Mutations in a minibinder against Aerococcus christensenii cysteine desulfurase

Target cysteine desulfurase (possibly a single domain): MAFQATAQLKGSPRRYRVHPECKAFTLRDYGFLVTKKGNFEYNQLVKAAITDQKGVYLKMAVDQDVHKLQMTVTNQKGLVALDVYHGKGMEGIAAQLDFIFKDMEERHVLQEVTD

Starting binder, 74 residues: MSELIREAERVLRALRRRARRLRGSRGRKRRRELEQFIRWYARVIHRLRREPSPEIEALLQFLMAQAASRYLRQ

Structure prediction before any mutation:
């Protein structure tokens, strides 16, 4: 998966860029971790239901210049990109992702691309 | 509403105690996951206080159950 100027989760109608005001400290304060290559990575477990033993992982990365990004939702093993917006029984996960993306926009991590 | 927030704060304190017990290099990935959960959980509590809504209340209740089942079990 390559860093690009915009990114979008599989199946989502919403496309995002790194917020124009986002800096390295913005990412660190939000909870991104710096990799040895100097990139920033974020990984958050999201569960579908209380009885869900596994859940899914929201994974996001921003390049070292805080300009390009990538994002995906994966299963527990981290190898398969999931479409939670069209999966049966995944409405709870999708709603939680919507809350997280809204929070990231409010914190100036992401900005939705509306054009 | 305030009863939910009081219980949520009790759970937050328990989560923080759990994270402190995971200090050291052993289980670093597990600790990072818990710390990320705590950050998110606390944000949801603060959002519920400022902008109460049934949707945020339901999310907080779900996260409390997740904390109990995934992070606070023995």
């Amino acid at each position: 998966m390559a860093f690009q100027a915009t990114a979008q989760l599989k199946g989502s109608p919403r496309r995002y860029r790194v917020h124009p005001e986002c800096k390295a400290f913005t990412l660190r304060d939000y909870g991104f971790l710096v990799t040895k290559k100097g990139n920033f990575e974020y990984n958050q477990l999201v569960k579908a239901a209380i009885t869900d033993q596994k859940g899914v992982y929201l994974k996001m990365a921003v390049d070292q210049d805080v300009h390009k990004l990538q994002m995906t939702v994966t299963n527990q093993k981290g190898l398969v990109a999931l479409d939670v917006y069209h999966g049966k029984g995944m409405e709870g996960i999708a709603a939680q992702l919507d809350f997280i993306f809204k929070d990231m926009e409010e914190r100036h991590v992401l900005q939705e691309v509306t054009d | 509403m305030s009863e939910l927030i009081r219980e949520a704060e009790r759970v937050l304190r328990a989560l923080r105690r759990r994270a402190r017990r995971l200090r050291g290099s052993r289980g670093r990935k597990r600790r990072r996951e818990l710390e990320q959960f705590i950050r998110w959980y606390a944000r949801v509590i603060h959002r519920l206080r400022r902008e109460p809504s049934p949707e945020i209340e339901a999310l907080l209740q779900f996260l409390m159950a997740q904390a109990a089942s995934r992070y606070l079990r023995q």

The site comprised target helices bearing Y30, Q96, F99, I100, D103 and E106, strands bearing Y42 to L45 and Y57, and a loop running through K47 to Q53. The binder faced it with its second and third helices. All structures and binding effects described here were inferred by computation, and none was measured. Each round mutated the reference, meaning the best binder so far.

1. The mutations were E to L at position 33, L to F at position 59 and F to L at position 62. Predicted affinity fell sharply. In helix 2, binder residue 33 lost its hydrogen bond to target Y57. In helix 3, residues 59 and 62 both left target Q96, and the binder shifted on the site. The starting design remained the reference.

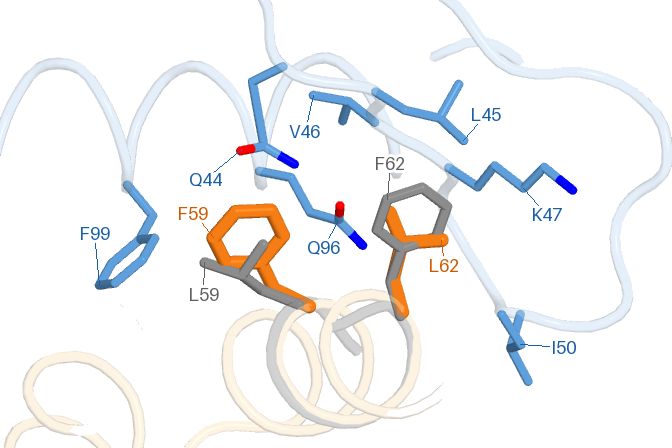
Binder F to L at position 62 and L to F at position 59 near target L45, I50 and F99, with the old binder overlaid on the new pose (old side chains gray, new orange, target blue). The close-ups each come from a single predicted structure, whose polar contacts are dashed; the description keeps to bonds found in a majority of the models.

2. Changing R to H at position 70 was predicted to strengthen binding. The arginine in helix 3 had rested against target L45, whereas histidine only grazed target L45 and K47. These contacts did not explain the gain, although less positive charge near that lysine may have helped. This variant became the reference.

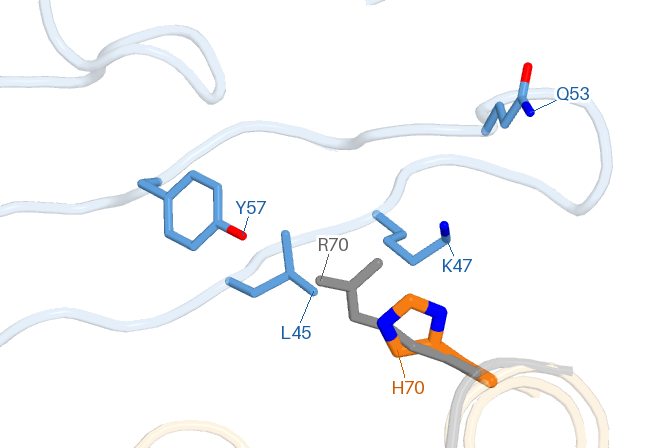
Binder R to H at position 70, with target L45, K47, Q53 and Y57.

3. This round combined R to N at position 47, E to L at position 55, I to L at position 56 and L to I at position 59. Predicted affinity was far lower, and the binder could not be placed reliably. Binder R47, in helix 2, had formed salt bridges with target D103 and E106, which neutral asparagine cannot make. The other three positions, in helix 3, had bordered target F99.

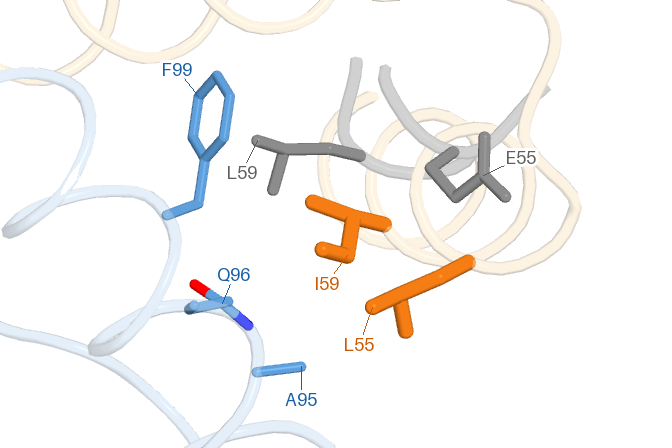
Binder L to I at position 59 and E to L at position 55, with target A95, Q96 and F99.

4. Together, E to D at position 33, R to K at position 47, L to I at position 59 and L to R at position 63 were predicted to weaken binding greatly. No dependable model of the complex emerged. Three mutations were conservative, while the fourth put a charge in helix 3 near target Q96, but none could be singled out.

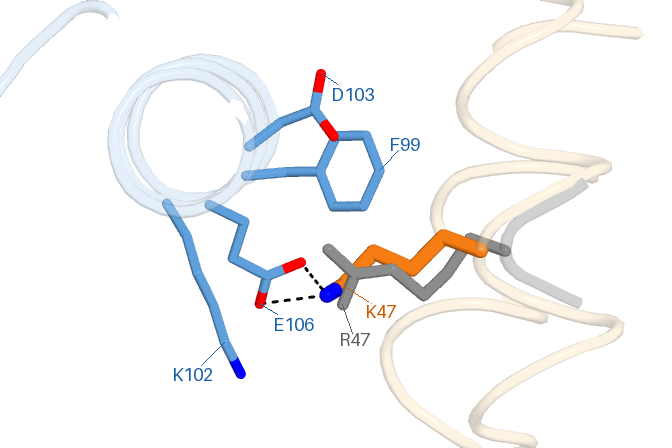
Binder R to K at position 47, with target D103 and E106.

5. With E to Q at position 33, R to V at position 43, E to D at position 55 and Y to F at position 71, predicted affinity fell steeply. The binder's placement became uncertain. Its R43, in helix 2, had paired with target D103 and hydrogen-bonded to the backbone of target Y30. A valine side chain can do neither, which may have contributed.

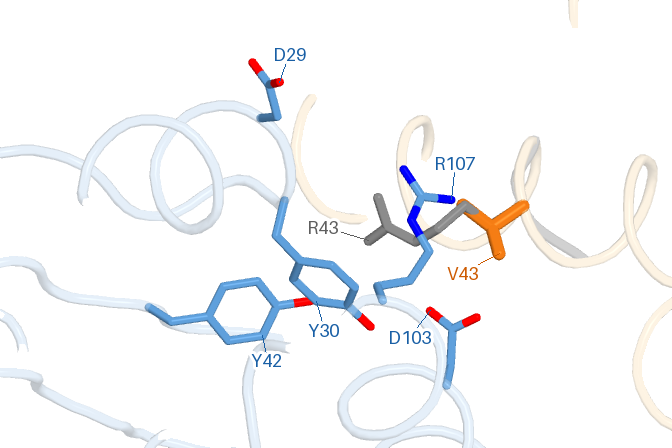
Binder R to V at position 43, overlaid on the earlier pose, with target Y30, D103 and R107.

6. On its own, L to F at position 59 gave far lower predicted affinity. Both side chains lay against target Q96 and F99, so the contact partners did not explain the loss. The larger, rigid ring may have fitted that space poorly.

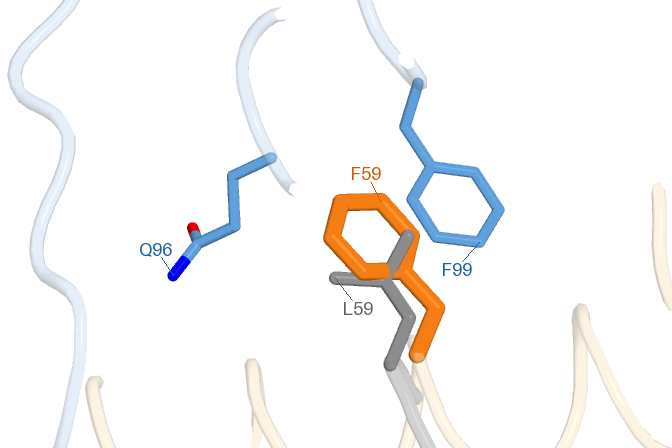
Binder L to F at position 59, with target Q96 and F99.

7. The mutations were R to P at position 28, E to D at position 33, H to D at position 46 and S to Y at position 69. Predicted affinity rose. The shorter binder D33 kept the hydrogen bond to target Y57 and also packed against it, as did binder K29. In helix 3, Y69 reached target I50 and T51, where serine had made no steady contact, and binder H70 bonded to the backbone of target D52. Binder positions 28 and 46, in helix 2, stayed off the interface. Individual contributions were unresolved, and all four mutations entered the reference.

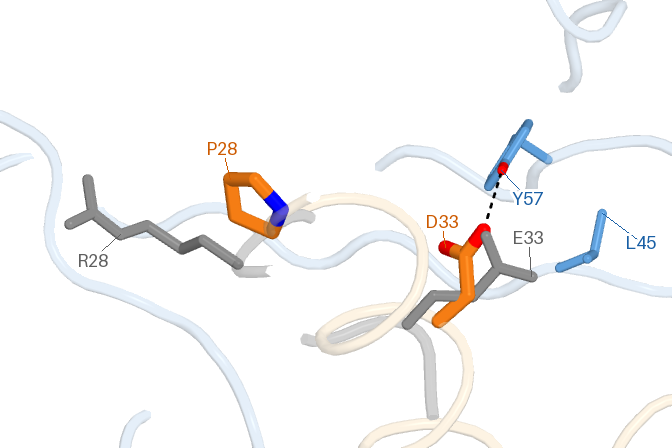
Binder E to D at position 33 and R to P at position 28, with target L45 and Y57.

8. Combining R to H at position 39, R to N at position 43, L to F at position 59 and Y to F at position 69 was predicted to weaken binding severely. No reliable bound arrangement was found. The two helix 2 arginines had hydrogen-bonded to the target backbone at D29 and Y30, perhaps beyond the reach of shorter residues. Binder F59 had also been unfavorable alone.

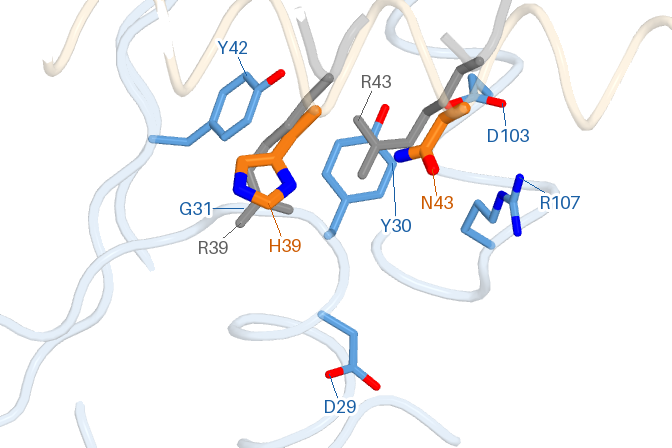
Binder R to N at position 43 and R to H at position 39, with target D29, Y30, G31 and D103.

9. After F to N at position 37, Q to R at position 61 and Q to V at position 66, predicted affinity was higher. In helix 2, the N37 amide bonded to the backbone of target L45, where phenylalanine had made no lasting contact. In helix 3, V66 gave target I50 a nonpolar partner in place of a loosely touching glutamine, while binder R61 stayed clear. Either new contact may have helped, despite a lost hydrogen bond from binder H70 to target K47. All three mutations were carried forward.

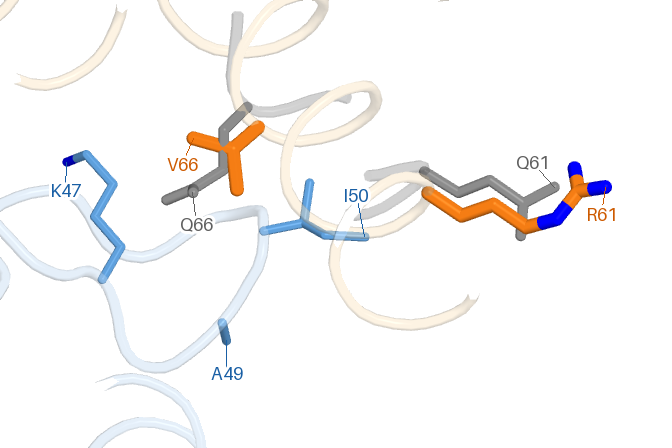
Binder Q to V at position 66 and Q to R at position 61, with target K47, A49 and I50.

10. This round introduced Q to G at position 36, W to L at position 40 and Y to T at position 41, all in helix 2. Predicted affinity was essentially unchanged. Binder L40 still covered target F99 and I100, suggesting that a smaller hydrophobic residue could serve, and the backbone of binder G36 bonded to target Q44. Position 41 made no steady contact in either form. The reference was retained.

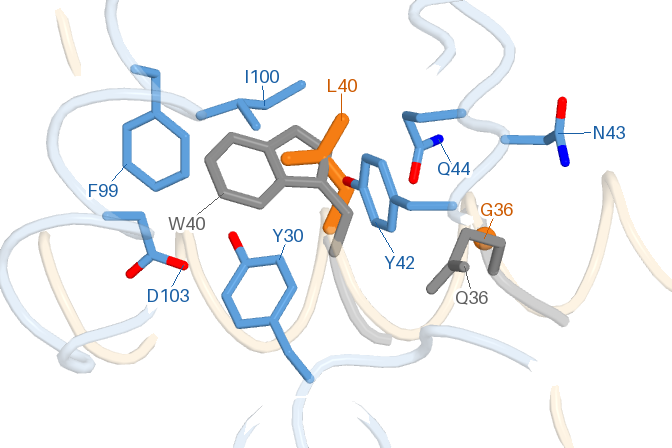
Binder W to L at position 40 and Q to G at position 36, with target Y42, Q44, F99 and I100.

11. The mutations N to Y at position 37, R to E at position 47, L to K at position 63 and A to L at position 65 lowered predicted affinity greatly. The complex could not be modelled with confidence. Possible causes included removal of the amide that bonded to target L45, and a charge reversal facing target E106.

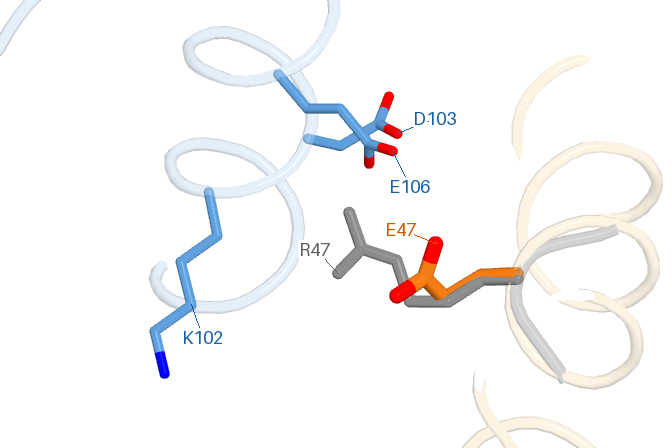
Binder R to E at position 47, overlaid on the earlier pose, with target K102, D103 and E106.

12. With W to Q at position 40, R to Y at position 47, A to F at position 65 and V to E at position 66, predicted affinity was much lower. Binder Q40 lost target I100, and binder E66 lost target I50, suggesting that polar residues suited these hydrophobic spots poorly. Binder Y47 replaced a salt bridge with hydrogen bonds and packing, while F65 in helix 3 stayed on target I50.

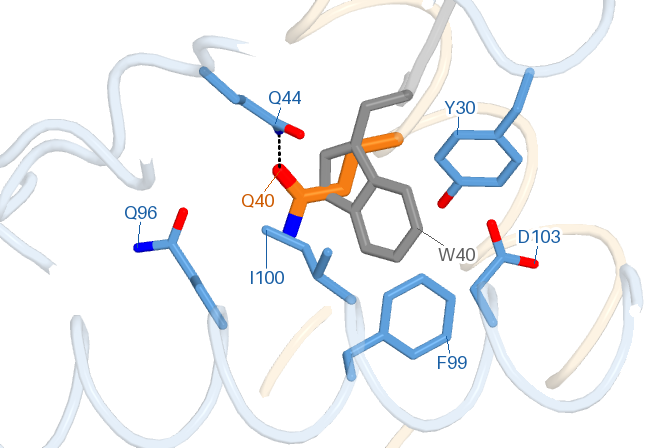
Binder W to Q at position 40, with target Q44, F99 and I100.

13. The single mutation L to I at position 59 was predicted to weaken binding. Isoleucine kept contact with target F99 but lost target Q96. Branching nearer the backbone may have made it harder to span both in this setting.

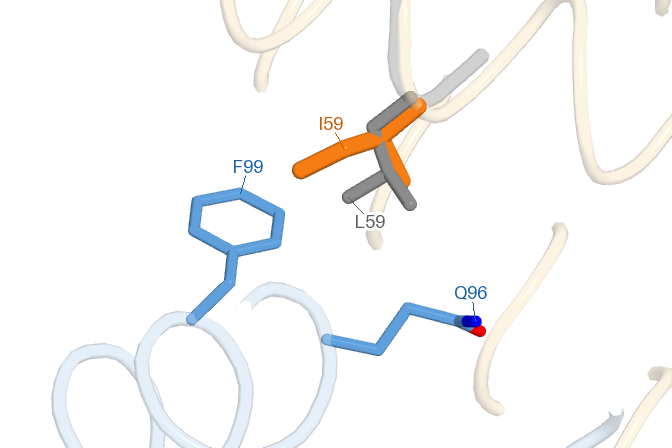
Binder L to I at position 59, with target Q96 and F99.

14. The mutations were Q to R at position 36, R to M at position 47, F to R at position 62 and H to F at position 70. Predicted affinity fell sharply. Binder R62 gave up the ring's packing against target A49, I50 and Q96, and binder M47 could not form the salt bridge to target E106. Binder F70 still touched the target loop but lacked histidine's hydrogen bonds to its backbone. An added bond from binder R36 to target N43 apparently did not compensate.

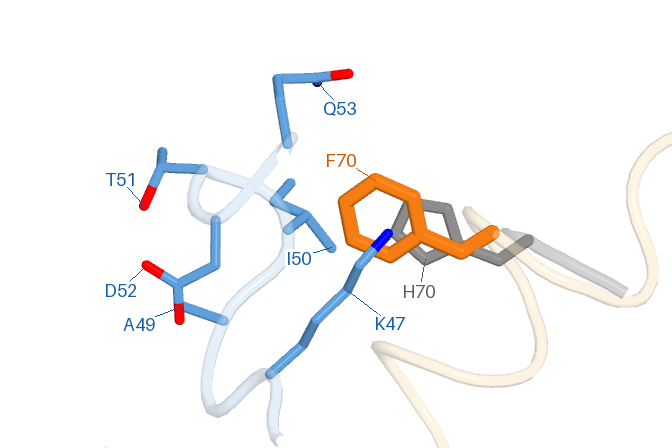
Binder H to F at position 70, with target K47, I50, D52 and Q53.

15. Changing K to R at position 29 left predicted affinity about the same. This helix 2 residue exchanged a hydrogen bond to target Y57 for packing on that ring and a bond to the backbone of target Q76. The trade appeared even, and the reference kept lysine.

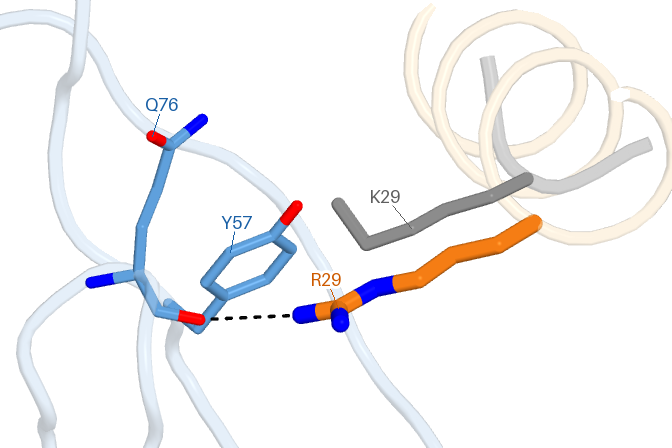
Binder K to R at position 29, with target Y57 and Q76.

16. Together, R to Q at position 18, W to L at position 40 and L to I at position 59 barely moved predicted affinity. Position 18, in helix 1, lay outside the interface. Binder L40 contacted target Q44, F99 and I100, while binder I59 only brushed the target helix. The contacts did not establish why isoleucine was tolerated here but not alone. The reference stood.

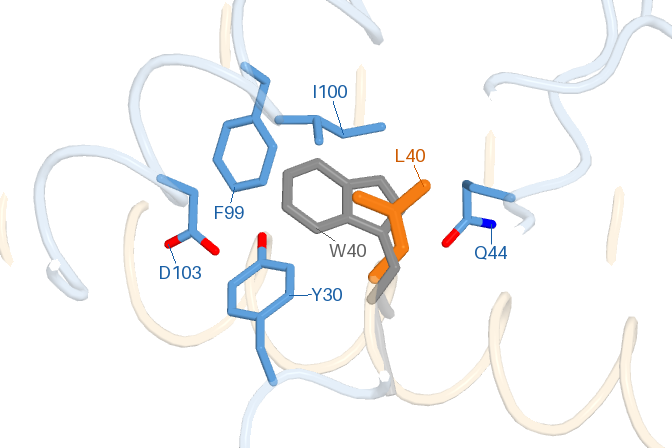
Binder W to L at position 40, with target Q44, F99, I100 and D103.

17. This round combined Q to R at position 36, R to K at position 47, R to Y at position 50 and E to I at position 55. Predicted affinity was far lower. Binder Y50, at the end of helix 2, lost the salt bridge to target E106. However, binder K47 paired with target D103 and E106, and the other two positions kept their partners, so the contacts explained the size of the fall poorly.

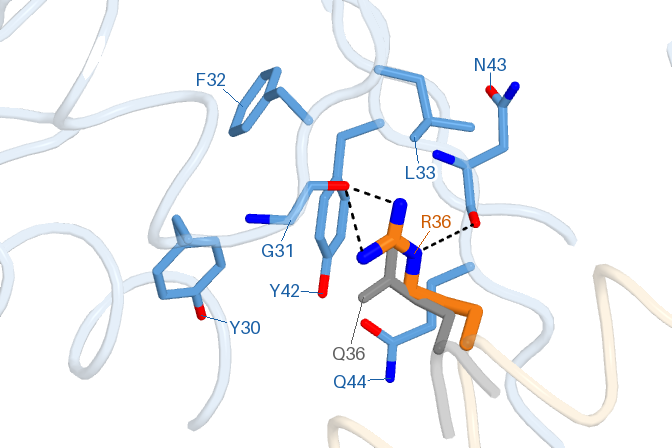
Binder Q to R at position 36, with target G31, Y42, N43 and Q44.

18. The mutations K to P at position 29, D to N at position 33, Q to A at position 36 and R to K at position 50 were predicted to weaken binding greatly. Helix 2 lost its hydrogen bonds to target Y57 and G31, along with the salt bridge from position 50 to target E106. Proline may also have disturbed the helix.

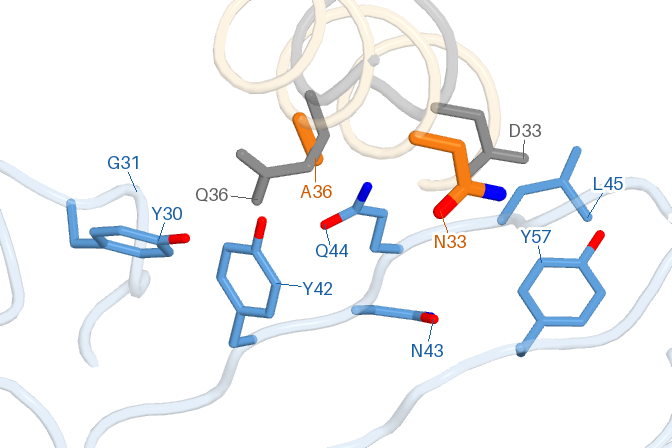
Binder Q to A at position 36 and D to N at position 33, with target G31, Y42, Q44 and Y57.

The best design came from round 9 and carried the mutations of rounds 2, 7 and 9. Its predicted affinity was far higher than that of the starting binder, and its interface was modelled with confidence.

Final binder: MSELIREAERVLRALRRRARRLRGSRGPKRRRDLEQNIRWYARVIDRLRREPSPEIEALLRFLMAVAAYHYLRQ

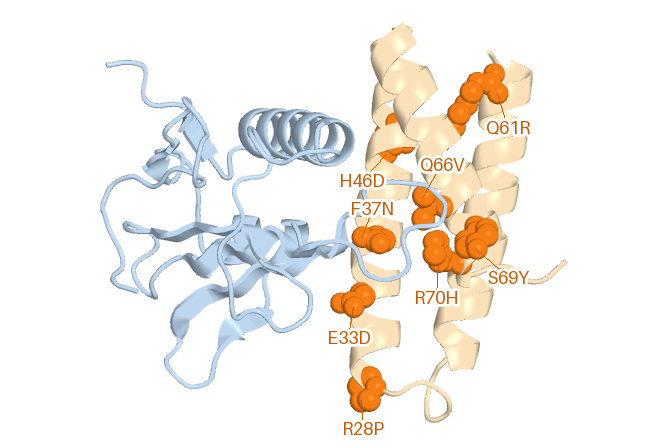
The final complex, with the target pale blue, the binder pale orange and side chains differing from the start as orange spheres.

Along binder helix 2, the predictions favored polar side chains able to hydrogen-bond: lysine or arginine at 29 and aspartate at 33 beside target Y57, and amides at 36 and 37 for the target backbone at G31 and L45. Position 40 suited tryptophan or, alongside other mutations, leucine against target F99 and I100. Arginines at 39 and 43 lay along target D29 to G31, and those at 47 and 50 complemented target E106.

Along helix 3, the predictions favored leucine at 59 against target Q96 and F99, and packing around target I50 from binder F62, A65, V66 and Y69, with histidine at 70 bonding to the loop backbone. They disfavored phenylalanine at 59 and, as a lone mutation, isoleucine. Charged residues at 62 or 66, glutamine at 40 and replacement of the four arginines also accompanied lower predicted affinity, although these were tested only in combinations.